The target is the cell division protein ZapA from Thioalkalivibrio: MEYLPYRYTSGSGEQLTFEFALHPETDSAVRVQQLLDRVLTTVDHEVAVLGDTCNGDLLQALAMALAVRTEMIPADGEMTRGLARDVVERALRALPEARHEMTGPVGHA

The starting design is a 90-residue minibinder: HRLYEKFAGLGAKAVLEEALAMVQAIKDSVEDEVDIRLLELFQKELRRAGSKNISDAEKKKALLEIVYILINFLMNHLPDNPVAKAYLYS

The predicted pose of the binder on its target:
Amino acid sequence: MEYLPYRYTSGSGEQLTFEFALHPETDSAVRVQQLLDRVLTTVDHEVAVLGDTCNGDLLQALAMALAVRTEMIPADGEMTRGLARDVVERALRALPEARHEMTGPVGHA
Amino acid sequence: HRLYEKFAGLGAKAVLEEALAMVQAIKDSVEDEVDIRLLELFQKELRRAGSKNISDAEKKKALLEIVYILINFLMNHLPDNPVAKAYLYS
């Protein structure tokens, strides 16, 4: 089983560390990491603009983004939806072991 | 990015050799285990792309894609690392 170690520091200075299980047919772990960085930082930037965003709206937008990208795959629909569920399940399995910490004295109210 | 353009001006073998040297130098200066393991993944993928039985042009393209991802990684995860900064901004 191959893993992607991943650390994300949010705009508020909270640091999250994960051990994501990679799908066996992953082509490029570093590409997965790079795309994940872009998605998370883009979302964090937009959240900072308004200063308050409902977590349910964020989760729904991310889930719908996955659905759109899945439909864009030129392959059998049952297979691509199965792949989408599989990679989501693998990602969520990492959450119980995620580590949380604050990175320093920044972040004042 | 200036660093990317420096790599883009090299032949495939030189891109591989210079990218591996840069990753190793940065890895030697990093203490965070997550960053070390990610840098090791970059080394693995660079070596894999460099060992493909494909044209030098296609090999260079594959290597430059990894270099592009690496530069983004350095900026996002190692912005204050002095070795990474030396590569990025010199």
């Amino acid at each position: 089983m191959e893993y992607l170690p991943y650390r994300y520091t949010s705009g508020s200075g909270e640091q999250l560390t994960f051990e994501f299980a990679l799908h066996p047919e992953t082509d490029s772990a570093v590409r997965v990491q790079q795309l994940l960085d872009r998605v998370l930082t883009t979302v964090d930037h937009e959240v900072a603009v308004l200063g308050d965003t409902c977590n349910g709206d964020l989760l729904q937008a991310l889930a719908m983004a996955l659905a759109v990208r899945t439909e864009m795959i030129p392959a059998d629909g049952e297979m691509t939806r199965g792949l989408a569920r599989d990679v989501v399940e693998r990602a969520l399995r990492a959450l119980p072991e995620a580590r949380h910490e604050m990175t320093g004295p920044v972040g004042h109210a | 990015h200036r660093l990317y353009e420096k790599f883009a001006g090299l032949g495939a073998k030189a891109v591989l050799e210079e990218a591996l040297a840069m990753v190793q130098a940065i890895k030697d200066s990093v203490e965070d285990e997550v960053d070390i393991r990610l840098l090791e993944l970059f080394q693995k993928e660079l070596r894999r792309a460099g060992s493909k039985n494909i044209s030098d042009a296609e090999k260079k393209k594959a290597l430059l894609e990894i270099v592009y991802i690496l530069i983004n990684f350095l900026m996002n995860h190692l912005p204050d690392n002095p070795v990474a900064k030396a590569y990025l901004y010199s």

The site combines target strands, carrying P5, Y6, R7 and E19, with a target helix that includes A29 through R38, and the loop residues E2, D27 and S28. The binder meets it mainly through helices 3 and 4. Every binding verdict here comes from scoring the interface of a predicted structure, so structures and outcomes alike are computed rather than measured. Each candidate is made from, and compared with, the best design so far, called the parent.

What happens when the binder takes R37H, F73M and N76L together? R37, in helix 3, rests on target P5 and forms a salt bridge with target E19. In helix 4, F73 and N76 only graze target Q33 and D37, respectively.

Prediction: The candidate scores below the parent and cannot be placed reliably on the target. Histidine is shorter than arginine and mostly uncharged, so a lost bridge to E19 is a plausible cause, though the other mutations may contribute.

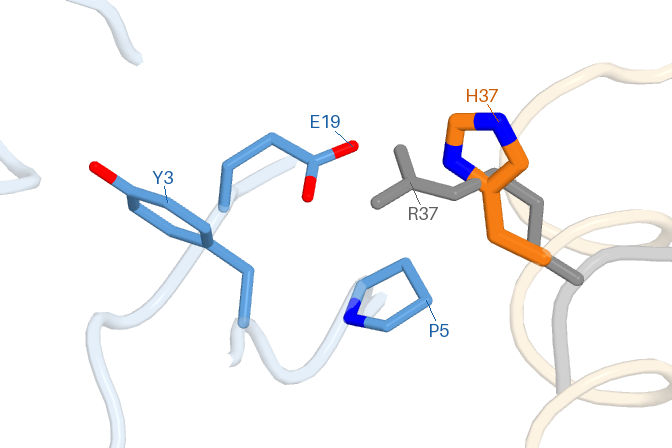
R37H is shown with target Y3, P5 and E19, with the old side chain gray, the new one orange and target residues blue. In every panel, a dashed line is a polar contact in that particular model; some don't hold up in repeat predictions, and the text doesn't count them.

How does the binder respond to three smaller side chains, L38A, L41V and I69V? In helix 3, L38 lies against target P5 and L41 against target A29, while I69 of helix 4 covers target V30, R31 and Q34.

Prediction: This is a large predicted loss, with no dependable model of the complex. Trimming three hydrophobic residues probably leaves gaps in the interface, but their individual shares are unknown.

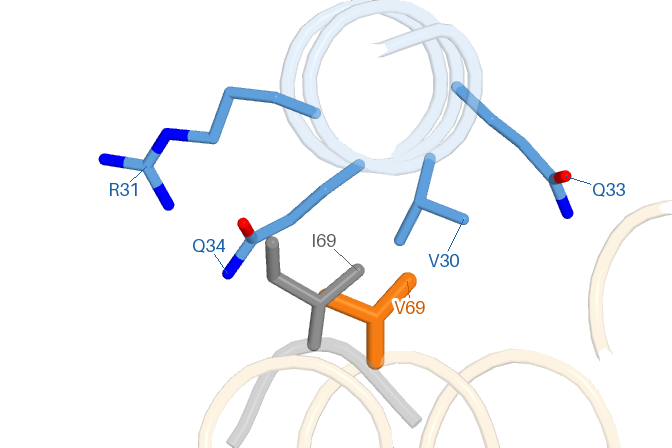
I69V is shown beside target V30, R31, Q33 and Q34.

What about E45K with F73S? Binder E45, in helix 3, sits against target S28 and V30, hydrogen bonding to S28 and to the backbone of A29 and V30. Binder F73 just brushes target Q33.

Prediction: The pair is predicted to be harmful, and its contacts are uncertain. Backbone NH groups at the start of a helix welcome a carboxylate, so lysine likely suits this spot poorly. Removing the aromatic ring may also matter.

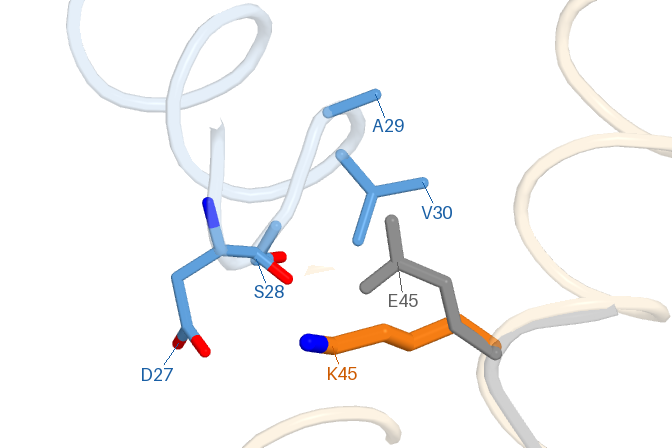
E45K is overlaid on the parent's pose near target D27, S28, A29 and V30.

Suppose helix 4 takes I69M and H77Y: what follows? Binder I69 contacts target V30, R31 and Q34, and binder H77 touches and hydrogen bonds to target D37.

Prediction: The mutations are predicted to be deleterious, and no trustworthy arrangement emerges. Flexible methionine may fit less snugly than isoleucine, or tyrosine may be too bulky beside D37.

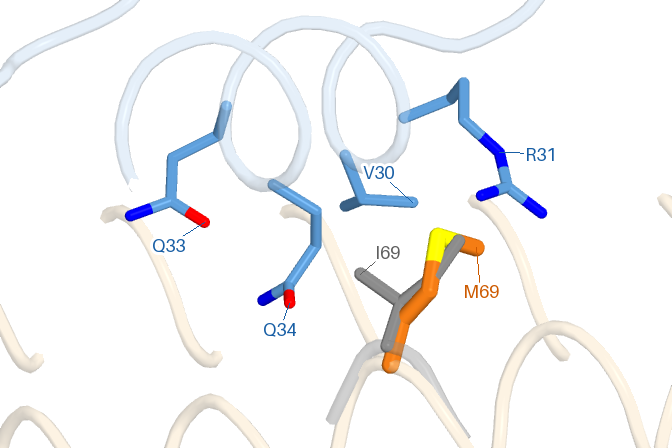
I69M appears with target V30, R31, Q33 and Q34.

Where do L41M and E45D leave helix 3? Binder L41 leans on target A29, next to the hydrogen bonds that binder E45 makes with target S28, A29 and V30.

Prediction: The combination is predicted to be neutral, and the parent stays. M41 skims target Y3, L4, P5, A29 and V30, while D45 only grazes V30. Binder L38 loses its contact with target P5 and binder R48 its hydrogen bond to the target D27 backbone, but binder H77 gains a backbone hydrogen bond with target R7. These shifts may roughly cancel.

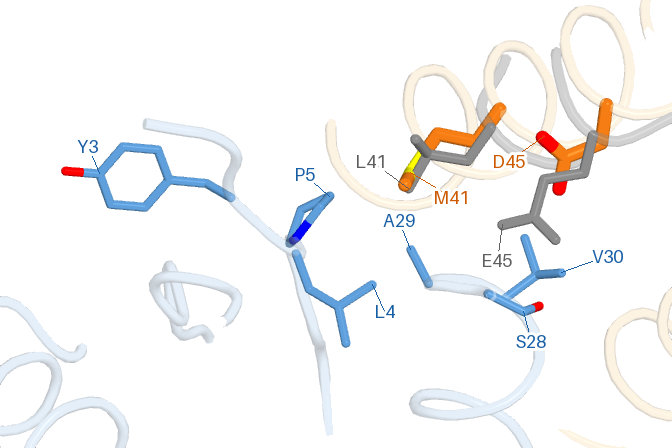
L41M and E45D are drawn with target Y3, L4, P5, S28, A29 and V30.

What does D35F do by itself? Binder D35, early in helix 3, forms a salt bridge with target R7.

Prediction: It scores far below the parent, without a reliable docking position. Phenylalanine removes the negative charge and adds bulk, so the likely lesson is that target R7 favors a small acidic partner here.

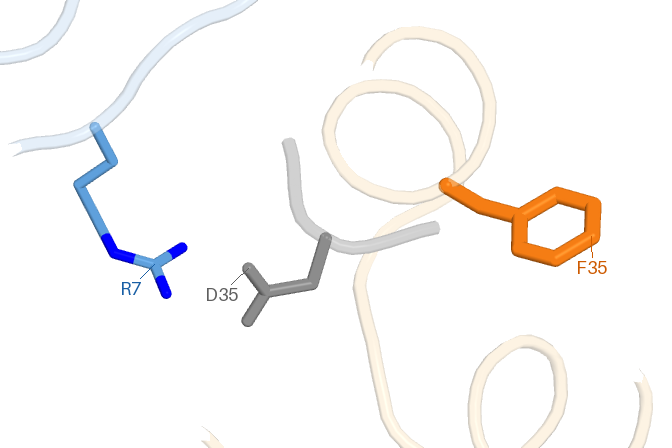
D35F is laid onto the parent's pose beside target R7.

Does it matter if binder I69 becomes its isomer, through I69L? The isoleucine lies across target V30, R31 and Q34.

Prediction: The mutation is a predicted loss, and the new contacts cannot be assigned. Leucine has the same size but branches farther from the backbone, which suggests that this position depends on shape as well as hydrophobicity.

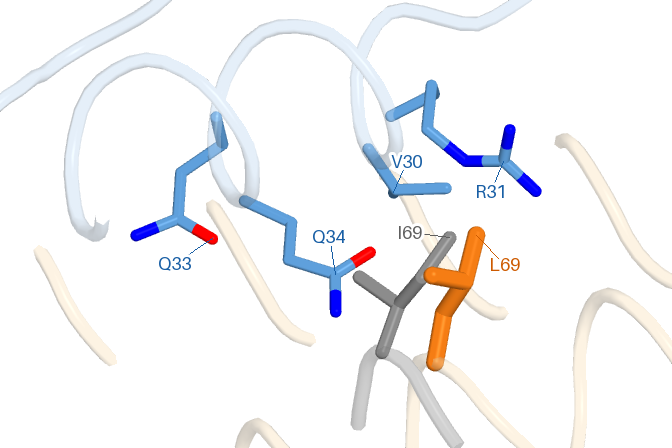
I69L is shown against target V30, R31, Q33 and Q34.

How do F73Y and H77R fare in helix 4? Binder F73 makes slight contact with target Q33, and binder H77 hydrogen bonds to target D37.

Prediction: The candidate scores above the parent and replaces it. R77 forms a salt bridge with target D37 and a hydrogen bond to the backbone of target R7, despite lying near that residue's positive charge. Y73 still only grazes target Q33, which binder L38 now contacts. Arginine's reach and charge offer the likeliest explanation, although neither mutation is tested alone.

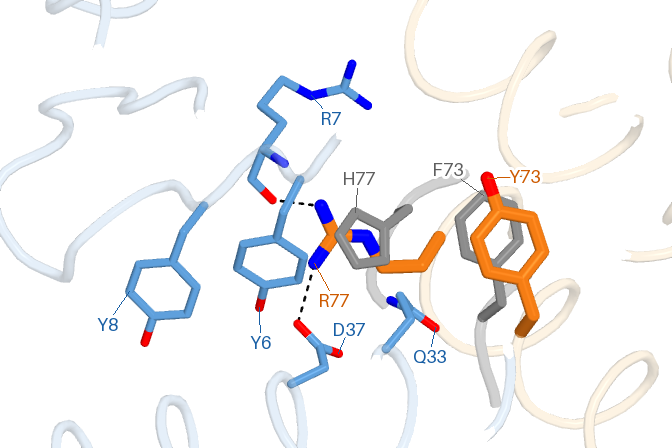
H77R and F73Y appear with target Y6, R7, Y8, Q33 and D37.

What does E45D do alone in this new parent? Binder E45 still hydrogen bonds to target S28 and the backbone of A29 and V30.

Prediction: It is predicted to be harmful, leaving the binder's placement uncertain. Aspartate keeps the charge but is probably too short for the same bonds. It also lacks them in the earlier neutral candidate, where L41M or the different parent may compensate.

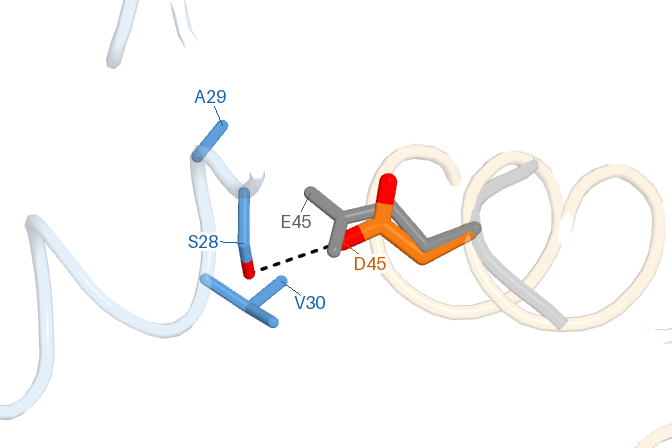
E45D is drawn next to target S28, A29 and V30.

What if helix 4 gains a negative charge through N72D? Binder N72 has only a glancing contact with target Q34.

Prediction: This is a predicted gain, and it is carried forward. D72 hydrogen bonds to target Q34 and forms a salt bridge with target R38. With size almost unchanged, the benefit likely comes from matching that arginine's charge.

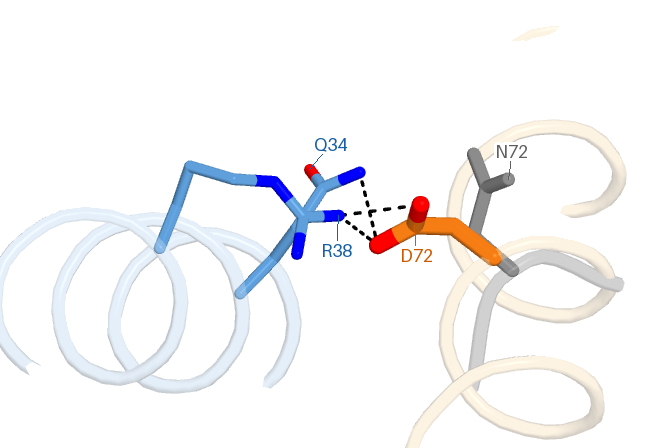
N72D is shown with target Q34 and R38.

What comes of pairing L38N with N76R? Binder L38, in helix 3, now rests on target P5 and Q33, while binder N76, in helix 4, scarcely reaches target D37.

Prediction: The pair is predicted to be beneficial and joins the parent. N38 hydrogen bonds to the backbone of target P5. R76 lies along target Q34 and D37, with a hydrogen bond to Q33 and a salt bridge to D37, though it also approaches the like charge of target R38. The new polar contacts seem to outweigh that repulsion and the lost leucine packing, but the credit cannot be divided.

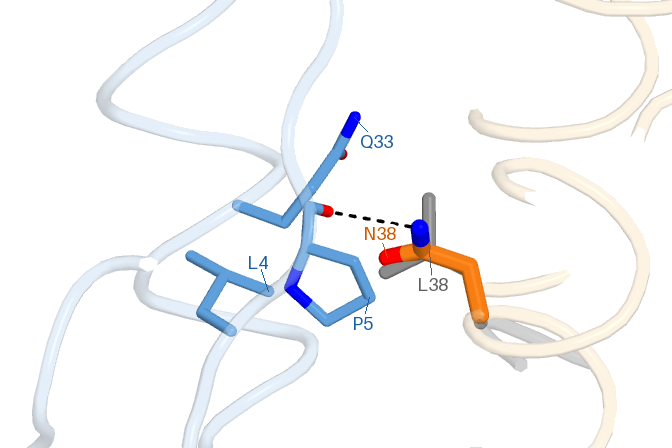
L38N appears beside target L4, P5 and Q33.

How does helix 3 take two hydrophobic mutations, K44F and E45I? Binder K44 forms a salt bridge with target E2, and binder E45 hydrogen bonds to target S28, A29 and V30.

Prediction: They are predicted to be strongly deleterious, and no credible complex results. Neither new side chain can form hydrogen bonds or salt bridges, so two neighboring polar attachments probably disappear together.

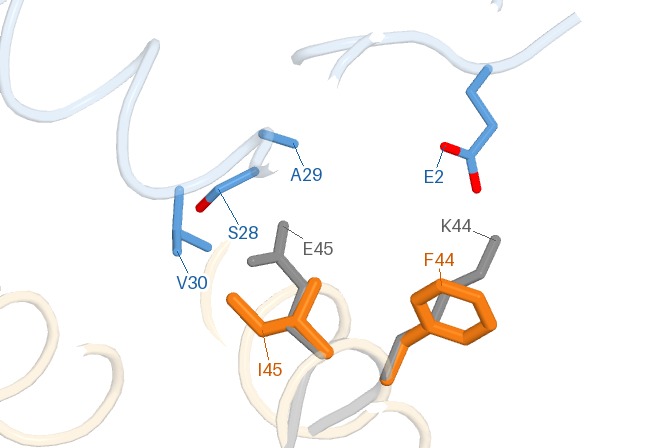
E45I and K44F are superimposed on the parent's pose with target E2, S28, A29 and V30.

And L41K with R76V? Binder L41 touches target A29, while binder R76 engages target Q33, Q34 and D37, close to R38.

Prediction: The candidate scores far below the parent, and its geometry is unresolved. Lysine may bury a charge against a nonpolar patch, and valine cannot replace arginine's salt bridge. Either or both could account for the drop.

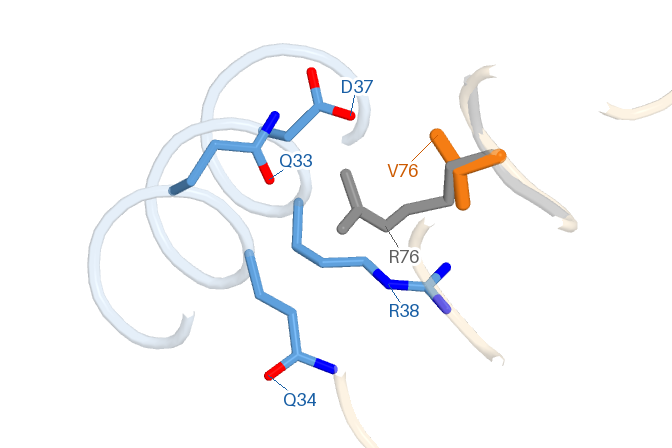
R76V is placed on the parent's pose near target Q33, Q34, D37 and R38.

What is the effect of K6R in binder helix 1 and S29N in binder helix 2? Neither original residue keeps a consistent contact with the target.

Prediction: The mutations are predicted to be harmless but bring no gain, so they are not kept. The new residues make no lasting contact either, which probably explains the tie.

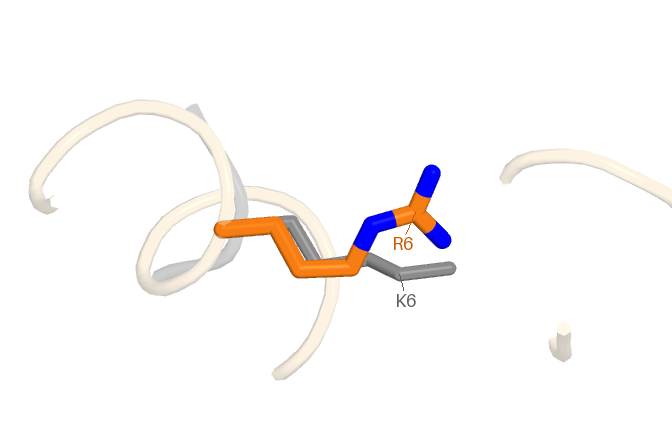
K6R is shown with no target residue close enough to draw.

What follows from D32F and R37I? Binder D32, in the loop before helix 3, forms a salt bridge with target R7. Binder R37 forms another with target E19 and lies on target P5.

Prediction: The result is a large predicted loss, with no well-defined placement. Both replacements are nonpolar, so removing two charge pairs with the target's strands is the probable cause, though neither is isolated.

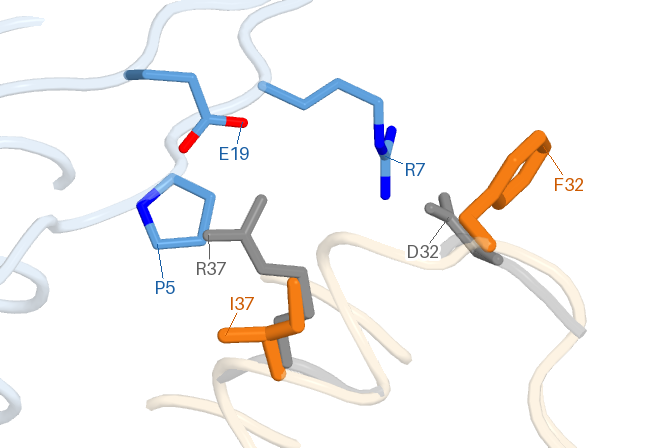
R37I and D32F are drawn with target P5, R7 and E19.

How does the binder fare with S29N in helix 2 plus Y68E and M75E in helix 4? Y68 lightly brushes target Q34, while S29 and M75 have no persistent target contact.

Prediction: The set is predicted to be helpful and is kept. None of the new residues touches the target consistently, so the contacts do not explain the gain.

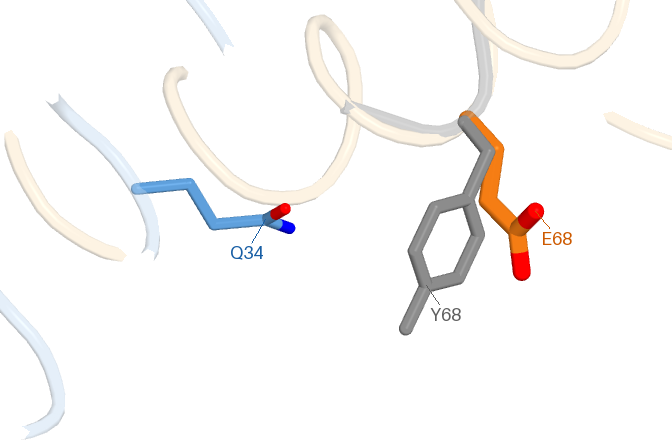
Y68E is shown near target Q34.

That candidate is the best design overall and scores far above the start. It carries S29N, L38N, Y68E, N72D, F73Y, M75E, N76R and H77R, and its interface is modelled with confidence.

Its sequence is: HRLYEKFAGLGAKAVLEEALAMVQAIKDNVEDEVDIRNLELFQKELRRAGSKNISDAEKKKALLEIVEILIDYLERRLPDNPVAKAYLYS

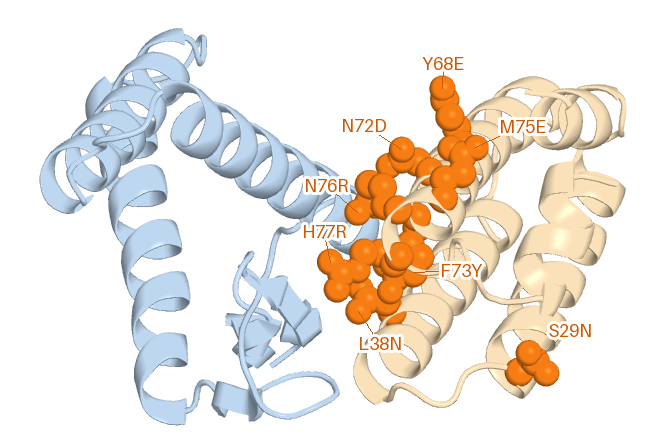
The final complex shows the target in pale blue and the binder in pale orange, with side chains that differ from the start as orange spheres.

So what does this target want from a binder? Along the target's strands and nearby loop, the predictions favor complementary charges: binder D32 and D35 for target R7, binder R37 for target E19, and binder K44 for target E2. Binder V34 supplies nonpolar contact with target P5, Y6 and R7, and binder N38 offers a hydrogen bond to the P5 backbone.

At the start of the target helix, they favor a glutamate at binder position 45, long enough to reach the backbone, with hydrophobic L41, F42 and I69 around target A29 and V30. Farther along, they favor an aspartate at binder position 72 for target Q34 and R38, and arginines at 76 and 77 for target D37, with binder Y73 resting on target Q33.

The clearest things to avoid, each a predicted loss alone, are replacing binder D35 with phenylalanine, shortening E45 and moving the branch of I69. Combined mutations also argue, less specifically, against shrinking or charging the hydrophobic center and against trading salt bridges for nonpolar side chains.